# Side-chain choices in a minibinder for a HEPN AbiU2-like protein

The target is a HEPN AbiU2-like domain-containing protein from Pseudomonadota. Its site is mostly helical, with aromatic and aliphatic patches among charged residues.

Target sequence: MDESDHIRDVYAYFGRAIYFAQALEQAIFIHLIFFDFYPNNAKTFKDQKDWEQKFNNYEAQELGKTMGRLIQKLKDSGQPTEEIKIILSEALKQRNRLAHHYFSEKAVPFMSEAGRDSMISELEQIQELFMSASQLIDDLTMPVARKYGLTEEKHQKMMEELLANSE

The 85-residue binder meets this site mainly through its second helix, supported by the first and third.

Starting sequence: RVRPPTPLFRRAAAGALAVLDAYRAASASGSSSRRARRLRRFLRYLLSRAFLLYQLVMYLFGALTGDQDDVERQLQAFVDEARRR

Structure prediction before any mutation:
Amino acid sequence: MDESDHIRDVYAYFGRAIYFAQALEQAIFIHLIFFDFYPNNAKTFKDQKDWEQKFNNYEAQELGKTMGRLIQKLKDSGQPTEEIKIILSEALKQRNRLAHHYFSEKAVPFMSEAGRDSMISELEQIQELFMSASQLIDDLTMPVARKYGLTEEKHQKMMEELLANSE
Amino acid sequence: RVRPPTPLFRRAAAGALAVLDAYRAASASGSSSRRARRLRRFLRYLLSRAFLLYQLVMYLFGALTGDQDDVERQLQAFVDEARRR
Repeated sequence: MDESDHIRDVYAYFGRAIYFAQALEQAIFIHLIFFDFYPNNAKTFKDQKDWEQKFNNYEAQELGKTMGRLIQKLKDSGQPTEEIKIILSEALKQRNRLAHHYFSEKAVPFMSEAGRDSMISELEQIQELFMSASQLIDDLTMPVARKYGLTEEKHQKMMEELLANSE
Repeated sequence: RVRPPTPLFRRAAAGALAVLDAYRAASASGSSSRRARRLRRFLRYLLSRAFLLYQLVMYLFGALTGDQDDVERQLQAFVDEARRR
């Protein structure tokens, strides 16, 4: 194997794992829209301009937070089970490790083919943790989304239509 | 009738379209390598996330206004226009 290509793969898998951490943040934000934003603002809905101002303010406030603060807000909502809270805490630990410590922790393994293979395997497992956490959060969100007319089936159907064009 | 296409909705829609363009570019390469397949799967997942955000904002707005049929028409129009790109 070309060593340069193997090193590039490690960086690619690292970038993918980080990107799925961001996808988890978005899943939490989407959940908070349904369980925090809507219940607190539906009673005072006036018109489209008012709704947009409130939503824009909420988005700026929540997306300005760290992942740890978003997770804490979700935990405080009472929606996640204890099992889900444990998974979110592990996801946060791994995201912080990736962001702050990963390459210093892995400096020696990174120098060998076997070490780089081990890193890629670990990064894939961390990515799967983030994807699994995101799915669990979506499962908490979808009962309320269905109430407003959005179903997994409608989402999947429109995704298929969106991707149906020639490649 | 209340109109959902505002700067916020346009930004969400534009985000989804940008990922769709990247997906199409990756697919047009014609490569069937493991690396290329992983990239396309990643971009498909990212598109799913971006489009879901757009759908959620639209359906929530429909719930507030009581005009779900208009929301569904606008979402279908978005999909139809995206297919023509």

None of these binders has been made or assayed, so all structures and outcomes are computed. Each trial is compared with the parent, the best design so far, and its mutations carry forward only if they improve on it.

## Helix 2 and the flanking contacts

Trial 1. Is T6S/L53R/F61E a better, worse or equivalent binder?

Prediction: Equivalent. Binder Ser6 rests against target Glu52, as threonine does. Binder Arg53 turns glancing contacts into a hydrogen bond with target Gln26 and packing against Ile30, while binder Glu61 largely gives up phenylalanine's hold on target Gln48 and Trp51. The gain and loss may cancel.

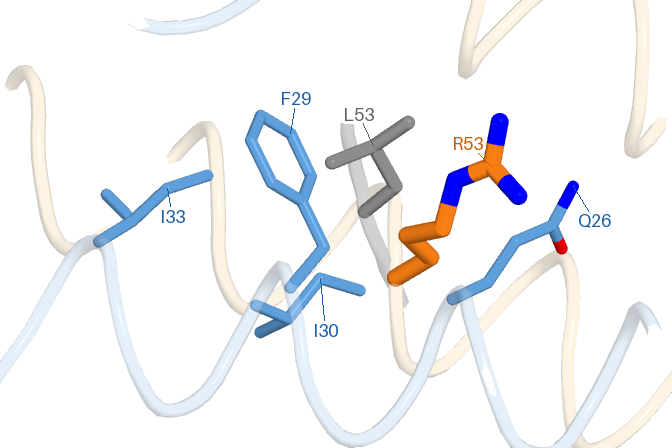
L53R, with the old side chain gray, the new one orange, and target Gln26, Phe29, Ile30 and Ile33 blue. These views use one predicted model apiece and draw its polar contacts as dashes; the description keeps to bonds found in a majority of the models.

Trial 2. Could A82D weaken the interaction with the target?

Prediction: Yes, it likely weakens it greatly. On binder helix 3, Ala82 grazes target Leu162, whereas aspartate grazes Asn165. Neighboring binder Arg83 loses its packing against target Glu161 and its hydrogen bond to that backbone. A negative charge probably fits poorly beside this hydrophobic and acidic stretch.

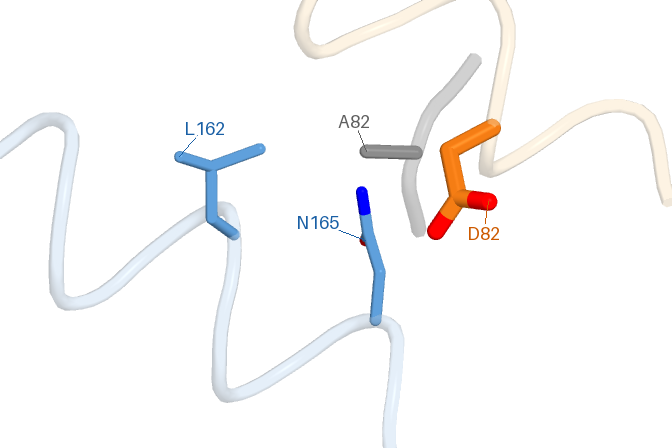
A82D beside target Leu162 and Asn165.

Trial 3. Will Q68N let the binder engage the target more strongly?

Prediction: No, about as strongly. Gln68, on binder helix 3, only brushes target Tyr148 and Gly149. The shorter amide still brushes Tyr148, so little seems to be at stake.

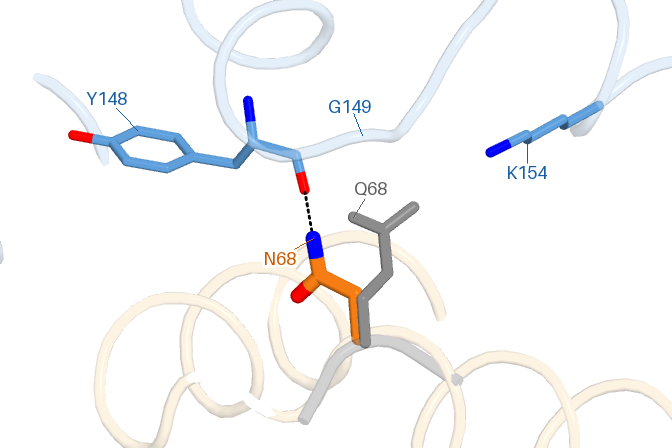
Q68N near target Tyr148, Gly149 and Lys154.

Trial 4. Evaluate L8Q: better binder, worse binder, or equivalent?

Prediction: Equivalent. On binder helix 1, glutamine preserves leucine's contact with target Phe55 and adds a hydrogen bond to Glu59. That bond may only repay the cost of taking polar groups away from water.

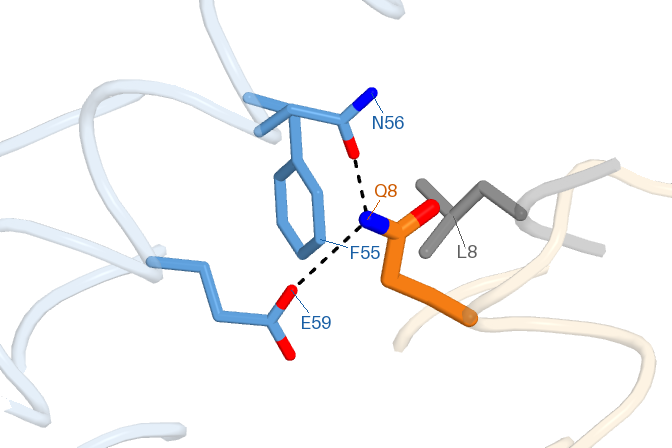
L8Q with target Phe55, Asn56 and Glu59.

## The target's methionine and aromatic patches

Trial 5. Could F51L weaken the interaction?

Prediction: Unlikely; it should strengthen it. On binder helix 2, leucine retains phenylalanine's contacts with target Met158, Met159 and Leu162 and adds His155. Binder Gln55 now reaches target Met158, and binder Phe78 reaches target Leu162. Target Glu161 loses a hydrogen bond from binder Gln76, but also the nearby like charge of binder Asp80. The smaller side chain may let the helices settle together more closely. F51L joins the parent.

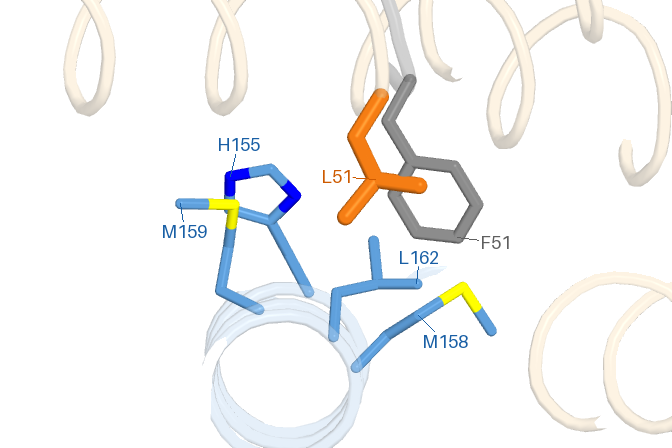
F51L among target His155, Met158, Met159 and Leu162.

Trial 6. Will L64F give the binder a stronger hold?

Prediction: No, about the same. Leu64, on binder helix 2, lies against target Ala42, Phe45 and Trp51. Phenylalanine also reaches target Phe37, Tyr38 and Asn41, and the contacts do not explain why this brings no benefit.

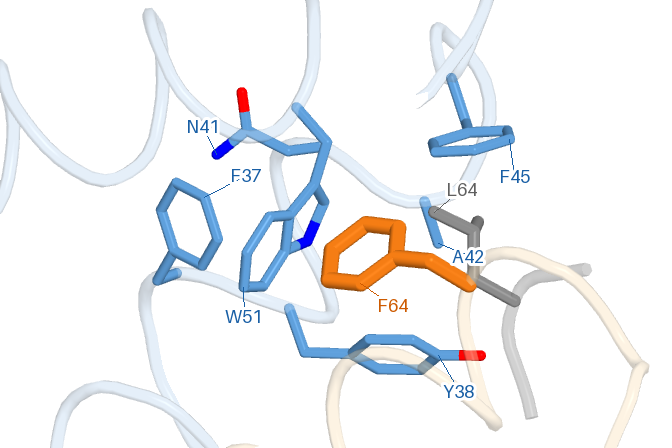
L64F with target Phe37, Tyr38, Asn41, Ala42, Phe45 and Trp51.

Trial 7. Evaluate Y23M: better, worse, or equivalent?

Prediction: Equivalent. Both side chains reach from binder helix 1 to target Leu163, suggesting that this hydrophobic contact does not require a ring.

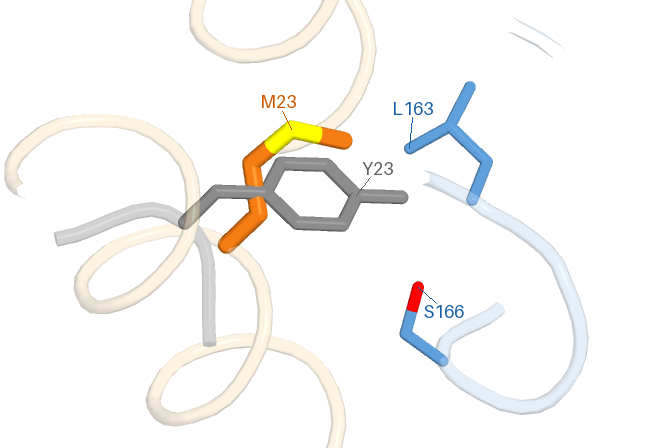
Y23M beside target Leu163 and Ser166.

Trial 8. Could L56T weaken the interaction with the target?

Prediction: Unlikely; it should strengthen it. Leu56, on binder helix 2, contacts target Ile30, Phe34 and Leu150, whereas threonine contacts Ile33 and Phe34. One turn away, binder Leu52 gains packing against target Ile30, Leu150 and His155. The compact threonine may make room for its neighbor to fit this hydrophobic surface. L56T carries forward.

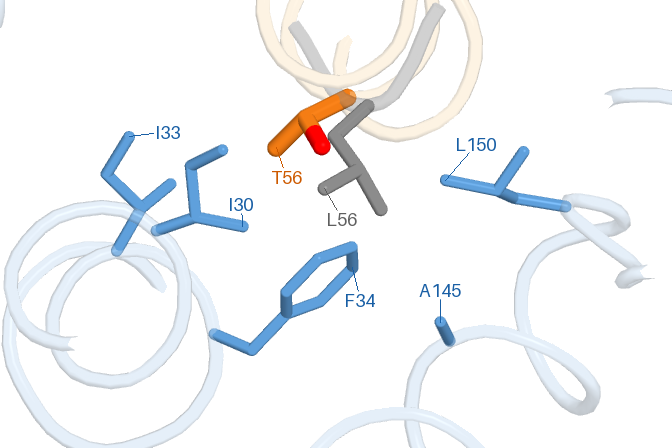
L56T among target Ile30, Ile33, Phe34 and Leu150.

Trial 9. Will F9V let the binder engage more strongly?

Prediction: No, about as strongly. Phe9, on binder helix 1, skims target Gln48 and Glu52, and valine skims only Glu52. Binder Phe61 shifts from target Gln48 to Trp51 and Glu52, while binder Ala63 gains target Tyr38. The ring at position 9 appears dispensable.

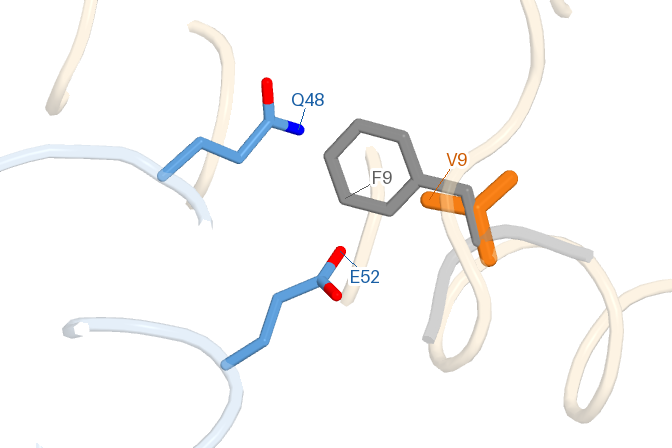
F9V near target Gln48 and Glu52.

## Along the binding face of helix 2

Trial 10. Evaluate R44W/L53I/Q55Y: better binder, worse binder, or equivalent?

Prediction: A far worse binder. Tryptophan at binder position 44 contacts target Met159 in place of arginine's partner, Leu163. Binder Ile53 keeps leucine's contact with target Ile30. Binder Tyr55 still meets target Leu150, His155 and Met158 but lacks glutamine's hydrogen bond to His155, and binder Leu51 also loses that histidine. Disruption there is plausible, although no single mutation can be blamed.

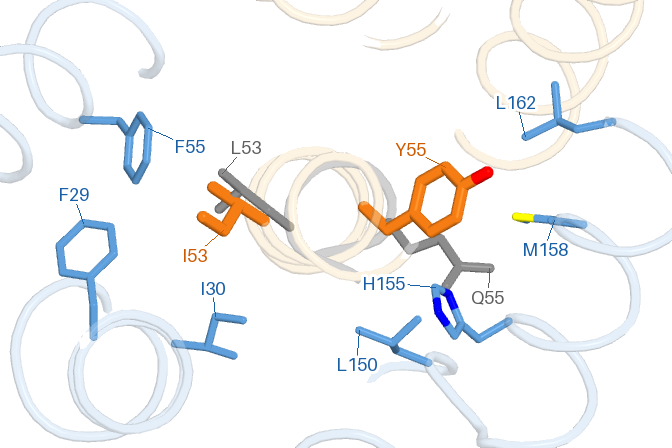
Q55Y and L53I with nearby target residues, including Ile30, Leu150, His155 and Met158.

Trial 11. Could L47I weaken the interaction?

Prediction: Yes, it likely weakens it. Binder Leu47 spans target Met159 and Leu163, but isoleucine holds only Met159. Farther away, binder Arg11 loses its hydrogen bond to target Asn56. Branching closer to the backbone probably gives isoleucine a less suitable shape for bridging the hydrophobic pair.

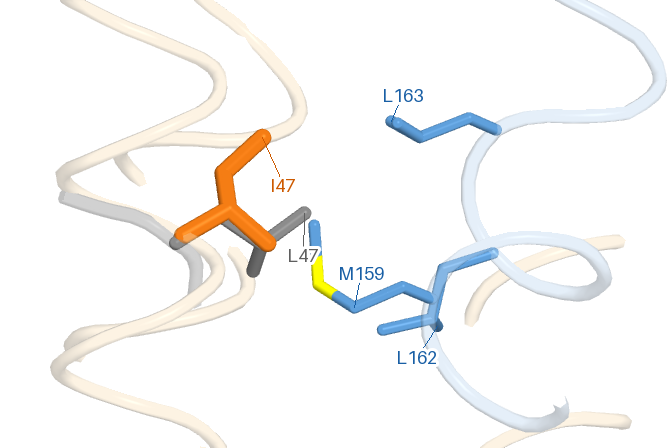
L47I beside target Met159, Leu162 and Leu163.

Trial 12. Will F9Q/S27V/L64V let the binder engage the target more strongly?

Prediction: Yes, more strongly. On binder helix 1, Gln9 keeps just the faint contact with target Glu52, and position 27 has no lasting target contact before or after. Binder Val64 matches leucine's packing against target Tyr38, Ala42, Phe45 and Trp51.

Elsewhere, binder Arg49 gains a hydrogen bond to target Gln26, and binder Ala63 and Thr65 meet target Tyr38 and Phe45 respectively, though binder Thr56 loses target Ile33. Helix 2 may sit better overall, but the individual contributions are unresolved. All three mutations join the parent.

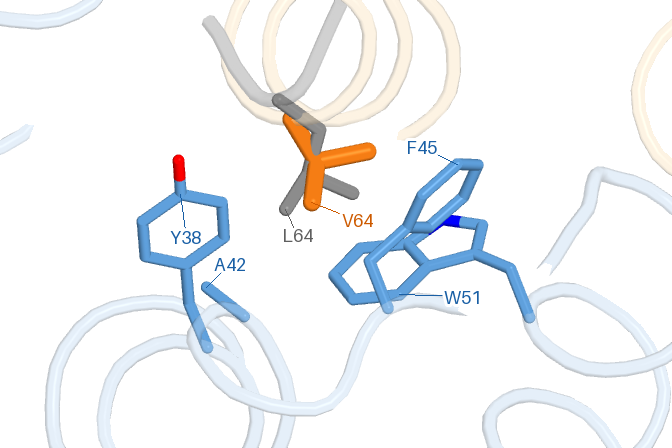
L64V among target Tyr38, Ala42, Phe45 and Trp51.

Trial 13. Evaluate F61H: better, worse, or equivalent?

Prediction: Equivalent. Binder His61 lies against target Gln48 as phenylalanine does and adds a hydrogen bond to it. Competition from water may limit that bond's value.

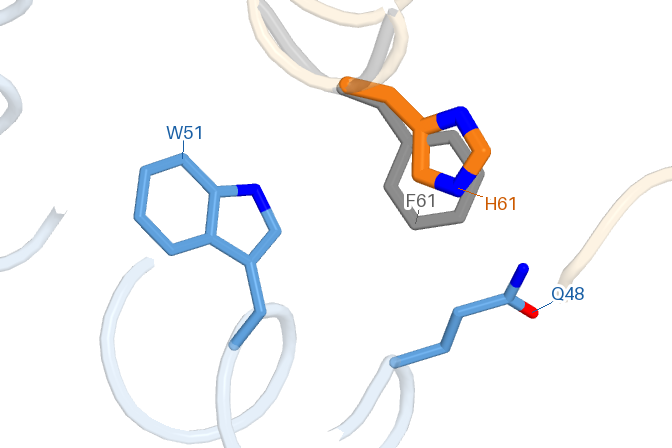
F61H beside target Gln48 and Trp51.

## Helix 2 arginines and hydrophobic contacts

Trial 14. Could R49Q weaken the interaction with the target?

Prediction: Unlikely; it should stay similar. Binder Arg49 forms a salt bridge with target Asp138, hydrogen-bonds to Gln26 and touches Ala27. Glutamine instead bonds to the backbone of target Ala23 and, through its own backbone, to Gln26. These bonds may compensate for the lost charge pair.

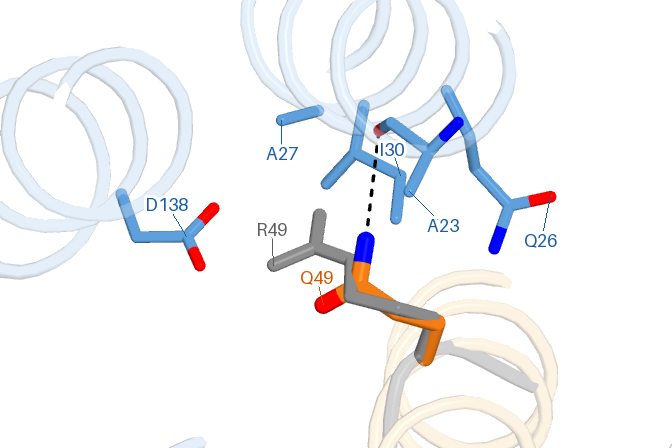
R49Q with target Ala23, Gln26, Ala27 and Asp138.

Trial 15. Will L52F/Y59I/V64I let the binder engage more strongly?

Prediction: No, about as strongly. Binder Phe52 keeps target Ile30 and Leu150 while exchanging His155 for Met142. Binder Ile59 retains tyrosine's contacts with target Tyr148, Gly149 and Leu150, and binder Ile64 retains valine's partners. Binder Arg49 loses its bond to target Gln26. Taken together, these hydrophobic replacements seem tolerated.

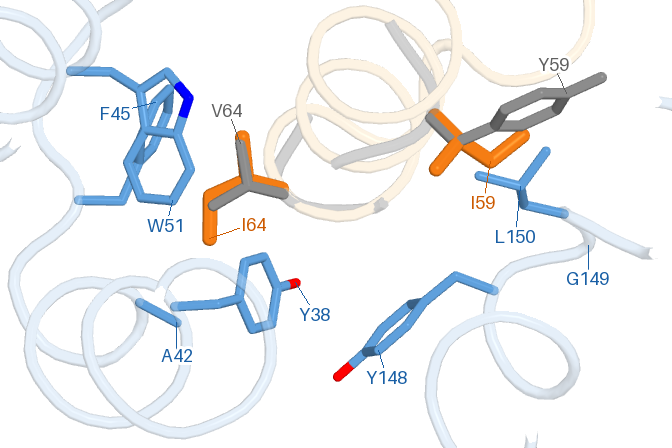
V64I and Y59I with target Tyr38, Ala42, Phe45, Trp51 and Tyr148 through Leu150.

Trial 16. Evaluate R38N: better binder, worse binder, or equivalent?

Prediction: Equivalent. Asparagine preserves arginine's hydrogen bond to target Tyr13 but loses the packing there and the salt bridge to Glu124. It also removes a like charge near target Arg16. Binder Arg34 picks up bonds to target Tyr13 and Glu124, probably offsetting the loss.

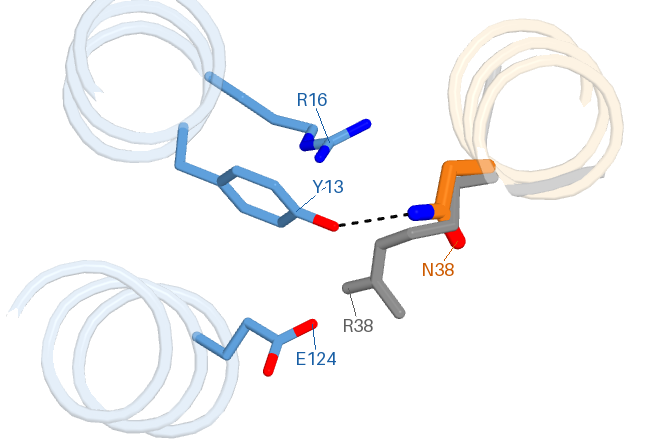
R38N near target Tyr13, Arg16 and Glu124.

## The whole interface

The best design carries F9Q/S27V/F51L/L56T/L64V. It is predicted to be a far better binder than the start, and its interface is modelled with confidence.

Final sequence: RVRPPTPLQRRAAAGALAVLDAYRAAVASGSSSRRARRLRRFLRYLLSRALLLYQTVMYLFGAVTGDQDDVERQLQAFVDEARRR

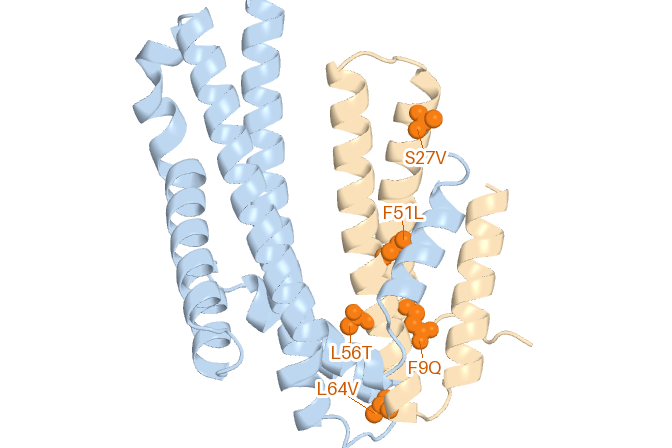
The final complex, with the target pale blue, the binder pale orange, and side chains that differ from the start as orange spheres.

The predictions favor a hydrophobic face on binder helix 2, where fit matters more than bulk. Leucines at binder positions 47 and 51 suit the target patch from Met158 to Leu163. Compact Thr56 in the binder suits target Phe34, with binder Leu52 covering target Ile30 and Leu150. Binder Gln55 supplies a hydrogen bond to target His155 that seems worth preserving.

Binder position 64 accepts several hydrophobic side chains against the target's aromatic patch, and positions 38 and 49 each accept an amide in place of arginine. Extra hydrogen bonds from binder positions 8 and 61 bring no predicted gain. The binder changes to avoid are aspartate at 82, isoleucine at 47 and the combination R44W/L53I/Q55Y.